How does a nanobody grip a surface where oily side chains lie right beside charged ones? That is the problem posed by this site on a redoxin domain-containing protein from Agaricales, where strands, helices and loops bring aromatic rings together with acidic and basic groups. All structures here are computer models, and every effect on binding is predicted from them, not measured.

The target sequence: MESLTGCGAPGIGVPGAFTTPCNAHLPGYIENYDKFKEKGVNEIYVFAVNDAFVMKAWKEKLAPNGTPIHFIADDKGAFVGSIGLIFDASGLLGGPRSKRFAIVTDGDKAVSVAVEEAPPNVTVTGAEAVLATL

The starting nanobody: QVQLVESGGGSAQPGGSLRLSCAVSGSNIFILILGWFRQAPGKQRELVARIIRFTGTINYADSVKGRFTISRDNGWNTVYLQSNSLKPEDSAVYYCNVFIIDRDEELVRQYWGQGTQVTVSS

Modelled complex:
């Protein structure tokens, strides 16, 4: 495990793989990955409360030629729940889901935490918005 | 796979100290949360302390605040629990608990240590 200096490992949380807002959210990170690397971001992690099979299929759909971005199943919601960013999406998505968020770290400290006021919105958590803060 | 090796348990007098350690090893993992839980006979397992990597947050149970300190090494390979001012009520089996990203399986996984006994004489 590498101890990070500068802008470390952004954690991106999304309410659900394959949903229209989430499909619109991630391409900016995929396309701008090299710009994040230039700013010292070594790893990007995308979390969703979905199983790993869904997350793998979603990554392949969004990045058929591959991406260094890690699409991670927080299938029990344990990680996003631990940071208080889970919400009840029972009415639309059948259970608890991650809020839409972007956390940027410097080493082992969070430098910024952006959370969308409404889960379908991609504003402060979009790739360009996050990149501008680095 | 992921292995957790706990050490540092044992007996103490009231007011004494113990330092617990848990070494975490595994291939192609990223540590998300390092923590300690404990379980006394007839009680539920309870959180003692944890460090959340992405936020830097450290949480302590109210019962140990000011007496116990959780820490880790720079490489996130070892978590410690410095347990000072021990009381008989602190007697329990202490478990190391970790959450990781398994980069090969692309999921969050949780692991528990085997447990180490802490006994504070009454």
């Amino acid at each position: 495990m590498e101890s990070l200096t500068g802008c470390g490992a952004p954690g991106i949380g999304v309410p659900g793989a394959f949903t229209t807002p989430c499909n619109a959210h991630l391409p900016g990170y995929i396309e701008n990955y090299d710009k994040f690397k230039e700013k010292g971001v070594n790893e990007i992690y995308v979390f969703a409360v979905n199983d790993a099979f869904v997350m793998k299929a979603w990554k392949e759909k969004l990045a058929p030629n591959g991406t260094p971005i890690h699409f991670i199943a927080d299938d029990k919601g344990a990680f996003v729940g631990s940071i208080g960013l889970i919400f009840d999406a029972s009415g639309l998505l059948g259970g608890p889901r991650s809020k839409r968020f972007a956390i940027v770290t410097d080493g082992d400290k969070a430098v910024s935490v952006a959370v969308e006021e409404a889960p379908p919105n991609v504003t402060v958590t979009g790739a360009e918005a996050v990149l501008a803060t680095l | 796979q992921v292995q957790l090796v706990e050490s540092g348990g044992g007996s103490a007098q009231p007011g004494g100290s113990l330092r617990l350690s848990c070494a975490v090893s595994g291939s192609n993992i990223f540590i998300l949360i390092l923590g300690w839980f404990r379980q006394a006979p007839g009680k539920q397992r309870e959180l003692v302390a944890r460090i959340i990597r992405f936020t830097g947050t450290i949480n302590y149970a109210d019962s140990v605040k000011g007496r116990f300190t959780i820490s880790r090494d720079n490489g996130w390979n070892t978590v410690y629990l410095q347990s000072n001012s021990l009381k008989p009520e602190d007697s329990a089996v202490y478990y190391c608990n970790v959450f990781i990203i398994d980069r090969d399986e692309e999921l969050v996984r949780q692991y528990w240590g085997q447990g180490t006994q802490v006994t504070v004489s009454s």

Residues are numbered sequentially along each chain, not by an antibody scheme. Each step makes one or two swaps in the binding loops (CDRs) of the best nanobody so far, the running best.

Problem: In CDR1, Leu32 rests against the target's Phe47 and Phe79, while Arg53 in CDR2 grazes target Asp108. What follows from Leu32 to Trp with Arg53 to Tyr?

Solution: Predicted affinity is about the same, so the starting design stays. Trp32 keeps Phe79, loses Phe47 and hydrogen-bonds to target Ser82. Tyr53 meets target Gly107 and Asp108, bonding to the former's backbone. Losses elsewhere, including binder Trp76's hydrogen bond to Asp108, may offset these gains.

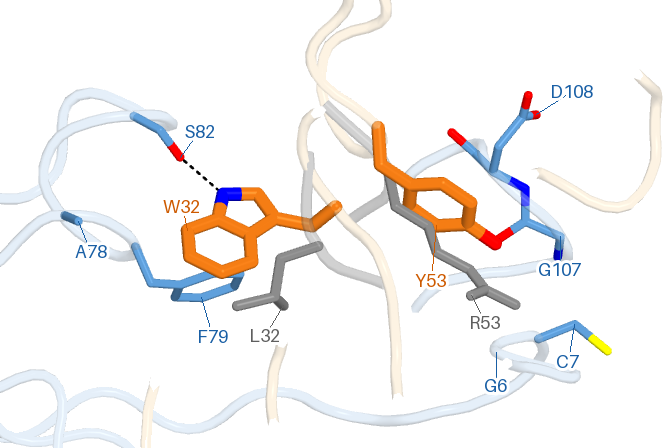
Leu32 to Trp and Arg53 to Tyr, with old side chains gray, new ones orange, and target residues such as Phe79, Ser82 and Asp108 blue. In every panel, a dashed line is a polar contact in that particular model; the text counts only contacts that most of the models share.

Problem: In CDR3, Ile101 sits against the target's strand residues Tyr45, Phe47 and Ile72. Binder Arg103 forms a salt bridge with target Glu43 and a hydrogen bond with Tyr45. How do Ile101 to Gln and Arg103 to Met fare?

Solution: The pair comes out far behind in the prediction and is dropped. The model finds no reliable placement for this nanobody. Putting a polar amide on an oily patch and removing a charge pair could each be costly.

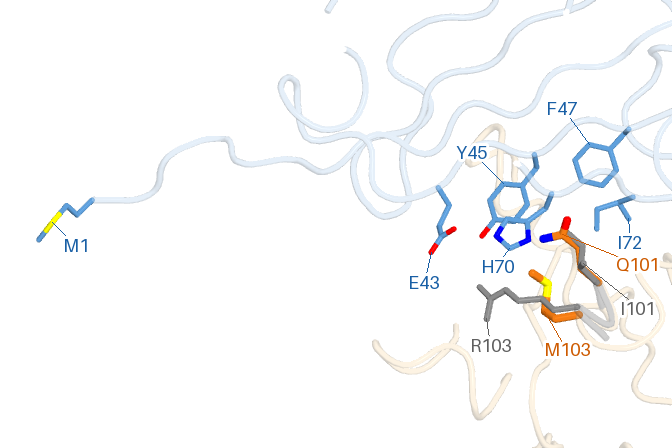
Ile101 to Gln and Arg103 to Met, with target Glu43, Tyr45, Phe47 and Ile72.

Problem: Glu106 and Val108 in CDR3 both hydrogen-bond to target Ala73, backbone to backbone. Glu106 also pairs with target Lys59, and Val108 touches target Phe47, Asp74 and Phe79. What about Glu106 to Trp with Val108 to His?

Solution: This is a far poorer predicted binder, and neither swap is kept. Its modelled position is too uncertain to read contacts from. One or both bulky rings may keep the two backbones from pairing.

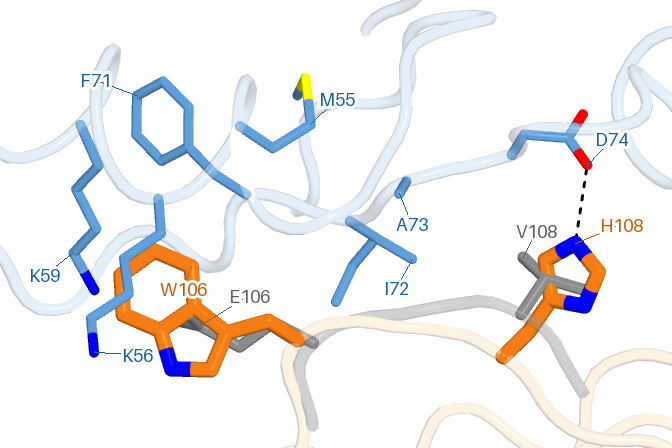
Glu106 to Trp and Val108 to His, near target Lys59, Ala73 and Asp74.

Problem: Binder Glu106 offers a negative charge to Lys59 on a target helix. What does Glu106 to Tyr do alone?

Solution: The prediction comes out about level, and glutamate stays. Tyr106 lies against target Lys56 and Lys59 and preserves the backbone bond to Ala73. The salt bridge seems replaceable, perhaps because a ring can lean on the lysines' hydrocarbon stems.

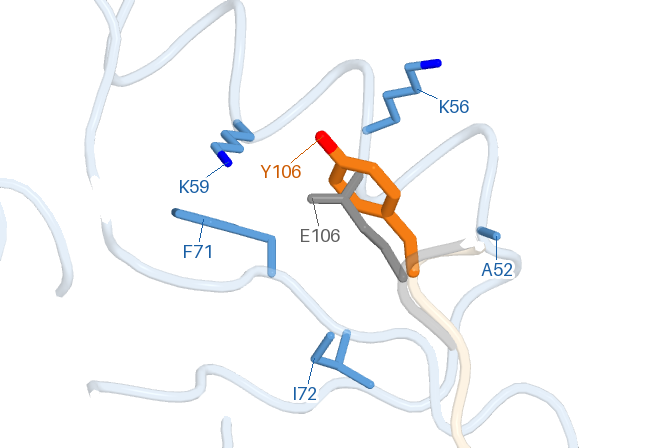
Glu106 to Tyr, beside target Lys56 and Lys59.

Problem: In CDR2, Phe54 touches the target's Ala9, Phe47 and Phe79, while Thr57 has no lasting partner. What comes of Phe54 to Leu with Thr57 to Ser?

Solution: Predicted affinity increases, and both swaps enter the running best. Leu54 keeps the two phenylalanine contacts and gives up Ala9, while Ser57 remains unengaged. A smaller hydrophobic side chain may fit more easily against the rings, though this step cannot separate the two swaps.

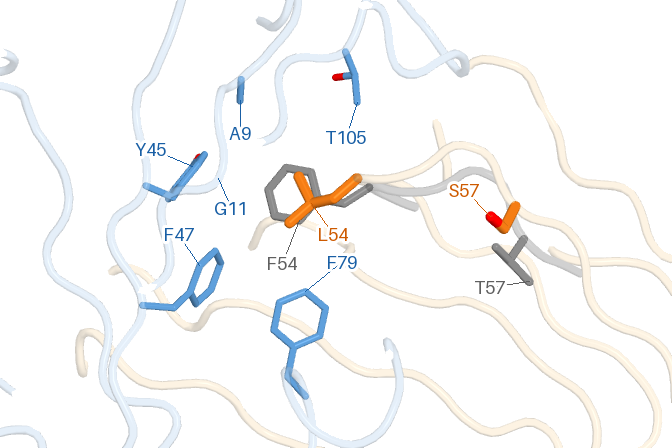
Phe54 to Leu and Thr57 to Ser, with target Ala9, Phe47 and Phe79.

Problem: Leu107 in CDR3 leans on target Ala73. Does moving its branch point, with Leu107 to Ile, matter?

Solution: Predicted binding hardly changes, so the swap is set aside. Ile107 touches Ala73 and also target Asp75. Brushing a charged residue with hydrocarbon probably offers little.

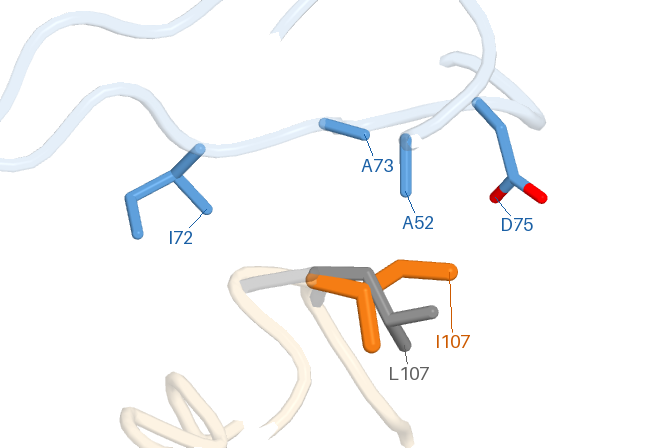
Leu107 to Ile, near target Ala73 and Asp75.

Problem: In CDR2, Arg50 hydrogen-bonds to the backbone of target Ser82, and Leu54 meets target Phe47 and Phe79. What happens with Arg50 to Gly and Leu54 to Gln?

Solution: The design falls behind in the prediction and is discarded. Gly50 makes no stable contact, and Gln54 only skims its target neighbors, including both rings. The lost hydrogen bond, a polar group in oily surroundings, or both could be responsible.

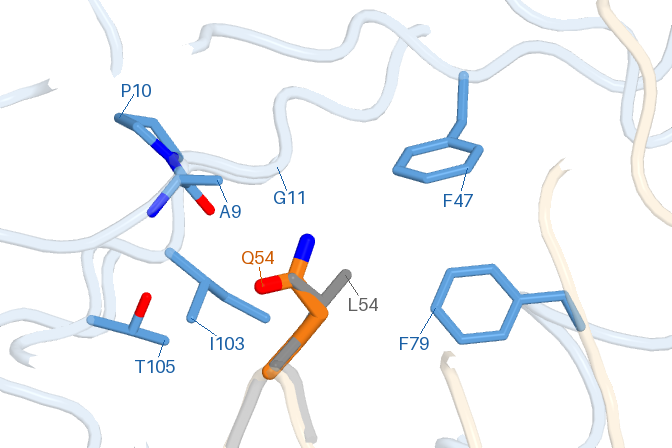
Leu54 to Gln, among target Phe47, Phe79, Ile103 and Thr105.

Problem: Phe99 in CDR3 covers Ala78 and Phe79 on a target helix. What is the effect of Phe99 to Gly?

Solution: Predicted affinity holds roughly steady, and the running best keeps Phe99. Glycine loses those contacts, and binder Arg50 loses its hydrogen bond. However, the binder's Ile52, Arg53 and Thr55 pick up target Ser82, Asp108 and Ile83, respectively, which may compensate for the missing ring.

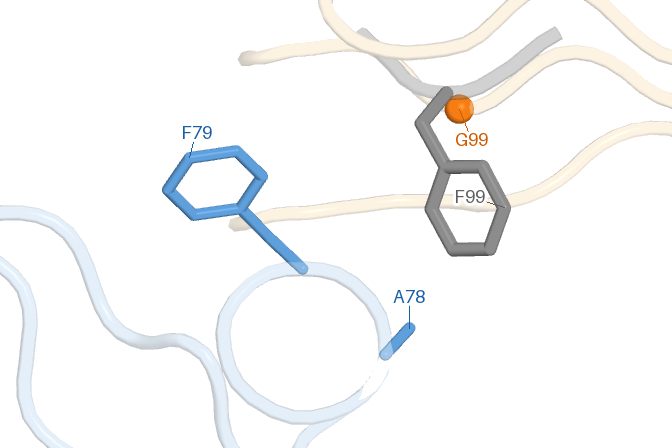
Phe99 to Gly, facing target Ala78 and Phe79.

Problem: Phe30 in CDR1 touches target Tyr45, and Leu107 in CDR3 touches target Ala73. How does Phe30 to Leu combine with Leu107 to Ile?

Solution: Together they give a better predicted binder, which becomes the running best. Leu30 still meets Tyr45, and Ile107 again adds target Asp75. Binder Leu54 also trades target Phe47 for Ile103. Since Leu107 to Ile alone makes little difference, Leu30 is the likelier source of the gain, either by itself or in combination.

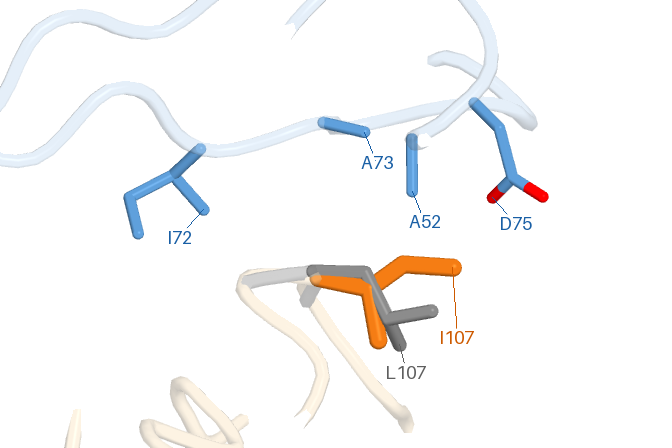
Leu107 to Ile, with target Ile72, Ala73 and Asp75.

Problem: Binder Leu54 now lies against target Phe79, Phe101 and Ile103, and binder Val108 against target Phe47, Asp74 and Phe79. What do Leu54 to Phe and Val108 to Phe bring?

Solution: Predicted affinity decreases, so neither is retained. Phe54 keeps Phe79 and gains target Thr105 and a backbone bond to Ala110, but leaves Phe101 and Ile103. Phe108 preserves its backbone bond while exchanging target Phe47 for Ala78. The rings may fit less well than the smaller branched chains, although neither is tested alone.

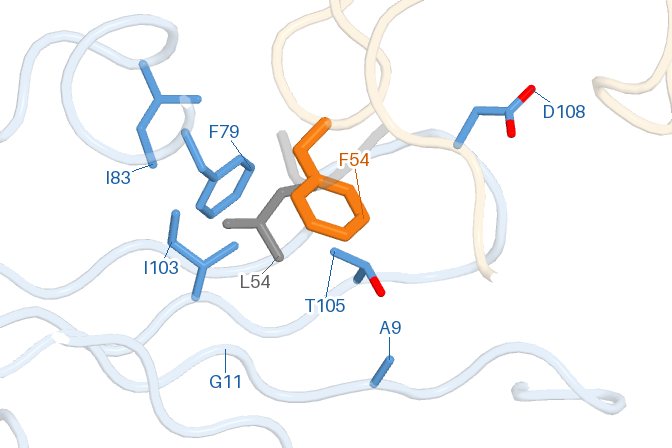
Leu54 to Phe, beside target Phe79, Ile103 and Thr105.

Problem: Ile52 in CDR2 meets target Ile83, and Phe99 in CDR3 spans Ala78, Phe79 and Ser82 on the same target helix. Where do Ile52 to Ser and Phe99 to Pro lead?

Solution: The result is a poorer predicted binder, and the running best stands. Ser52 loses hold of Ile83, and Pro99 retains only Ala78. The nanobody shifts, costing its Leu32 both phenylalanine contacts and its Arg72 a salt bridge to target Asp108. Because glycine is tolerated at 99, proline's rigid backbone or the loss of Ile52 seems a likelier cause than ring removal alone.

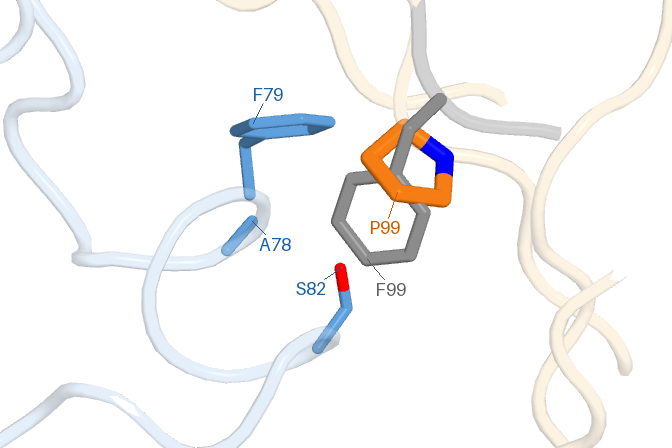
Phe99 to Pro, facing target Ala78, Phe79 and Ser82.

Problem: With binder Ile52 resting on target Ile83, what does Ile52 to Leu change?

Solution: The two designs roughly tie in the prediction, and isoleucine remains. Leu52 reaches Ile83 too, suggesting that either branching pattern can supply this hydrophobic contact.

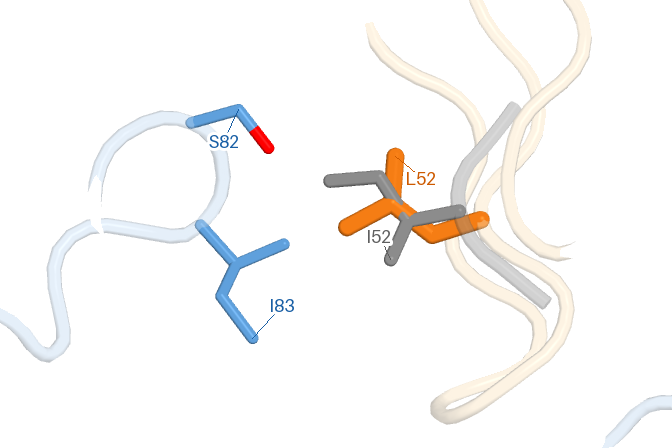
Ile52 to Leu, next to target Ser82 and Ile83.

Problem: Ile101 in CDR3 contacts the target's Tyr45, Phe47 and Ile72. How does this patch respond to Ile101 to Phe?

Solution: The swap comes out behind in the prediction and is not kept. The new ring touches target His70 and Ile72 but neither Tyr45 nor Phe47. It is probably too large for the space that isoleucine occupies.

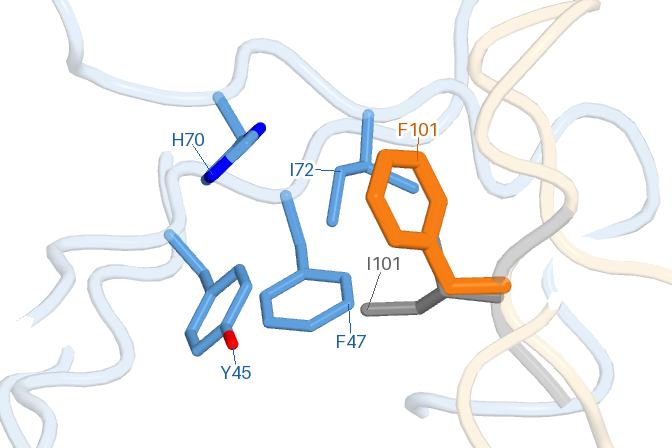
Ile101 to Phe, with target Tyr45, Phe47, His70 and Ile72.

Problem: Leu32 in CDR1 touches both Phe47 and Phe79 of the target. What about Leu32 to Met?

Solution: Methionine comes out ahead in the prediction and joins the running best. Met32 itself contacts only Phe79, so its own contacts do not explain the gain. Elsewhere, binder Leu54 gains a backbone hydrogen bond to target Thr105, and binder Val108 reaches target Ile72. Target Asp75 loses binder Ile107 but forms a salt bridge with binder Arg109. A flexible, unbranched chain may let the neighboring loops settle differently.

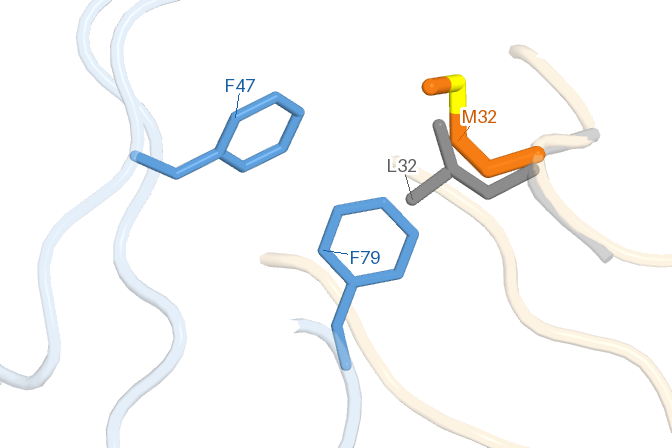
Leu32 to Met, near target Phe47 and Phe79.

Problem: Ile33 in CDR1 touches target Phe79. Leu54 in CDR2 now nestles among target Pro10, Phe101 and Ile103, with its backbone bond to Thr105. What results from Ile33 to Trp and Leu54 to Asp?

Solution: Predicted affinity decreases sharply, and both swaps are dropped. Trp33 merely grazes target Ser82, Asp54 makes only glancing contacts, and binder Arg109 loses its salt bridge. Taking a carboxylate out of water into oily surroundings is a plausible cost, but tryptophan's bulk may contribute as well.

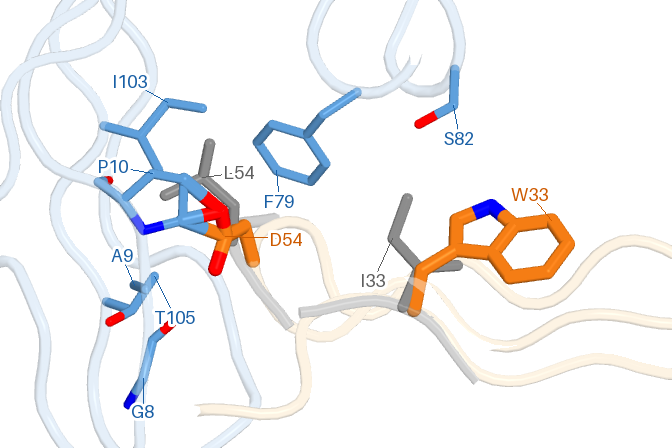
Ile33 to Trp and Leu54 to Asp, with target Pro10, Phe79, Ser82 and Ile103.

Problem: Binder Ile101 still sits on target Tyr45, Phe47 and Ile72. What does trimming one carbon, with Ile101 to Val, do?

Solution: It gives about as good a predicted binder, leaving the running best unchanged. Val101 keeps the same partners, and binder Met32 gains target Phe47. A compact, branched hydrocarbon appears to suit this patch at either length.

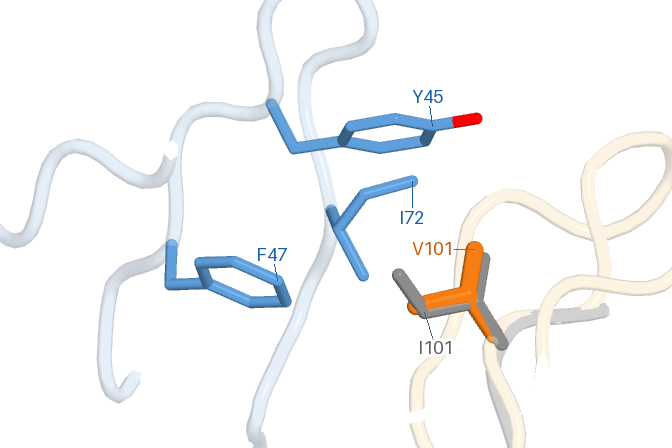
Ile101 to Val, against target Tyr45, Phe47 and Ile72.

The overall best carries Phe30 to Leu, Leu32 to Met, Phe54 to Leu, Thr57 to Ser and Leu107 to Ile. It is a far better predicted binder than the start, and its interface is modelled with confidence.

Its sequence: QVQLVESGGGSAQPGGSLRLSCAVSGSNILIMILGWFRQAPGKQRELVARIIRLTGSINYADSVKGRFTISRDNGWNTVYLQSNSLKPEDSAVYYCNVFIIDRDEEIVRQYWGQGTQVTVSS

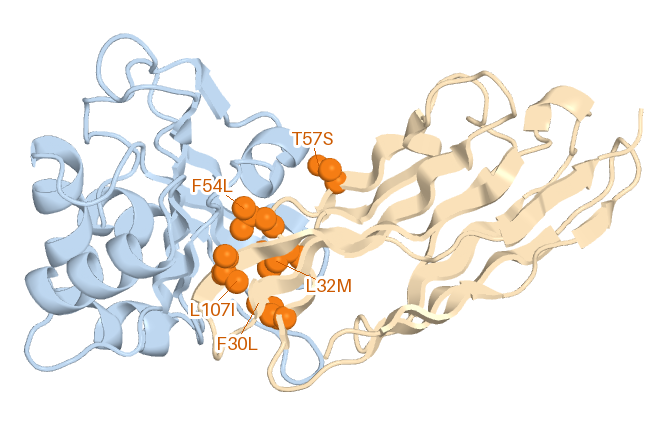
The whole final complex, with the target pale blue, the binder pale orange and side chains that differ from the start as orange spheres.

So what does this target want? The predictions favor medium-sized, nonaromatic hydrophobic side chains on its oily face. That means binder Leu30 on target Tyr45, binder Met32 on target Phe79, and binder Leu54 among target Pro10, Phe101 and Ile103. Isoleucine or leucine serves at binder position 52, and isoleucine or valine at 101. The favored design also keeps Ile33 and Val108, backbone bonds from its positions 106 and 108 to target Ala73, and salt bridges from its Arg72, Arg103 and Arg109 to target Asp108, Glu43 and Asp75. There is some freedom at binder positions 99 and 106, which tolerate glycine and tyrosine, respectively.

The clearest thing to avoid in the binder is phenylalanine at 101. Paired swaps, where blame is less certain, also argue against polar or charged side chains at 52, 54 and 101, rings at 33, 54 and 108, proline at 99, and removing Arg103.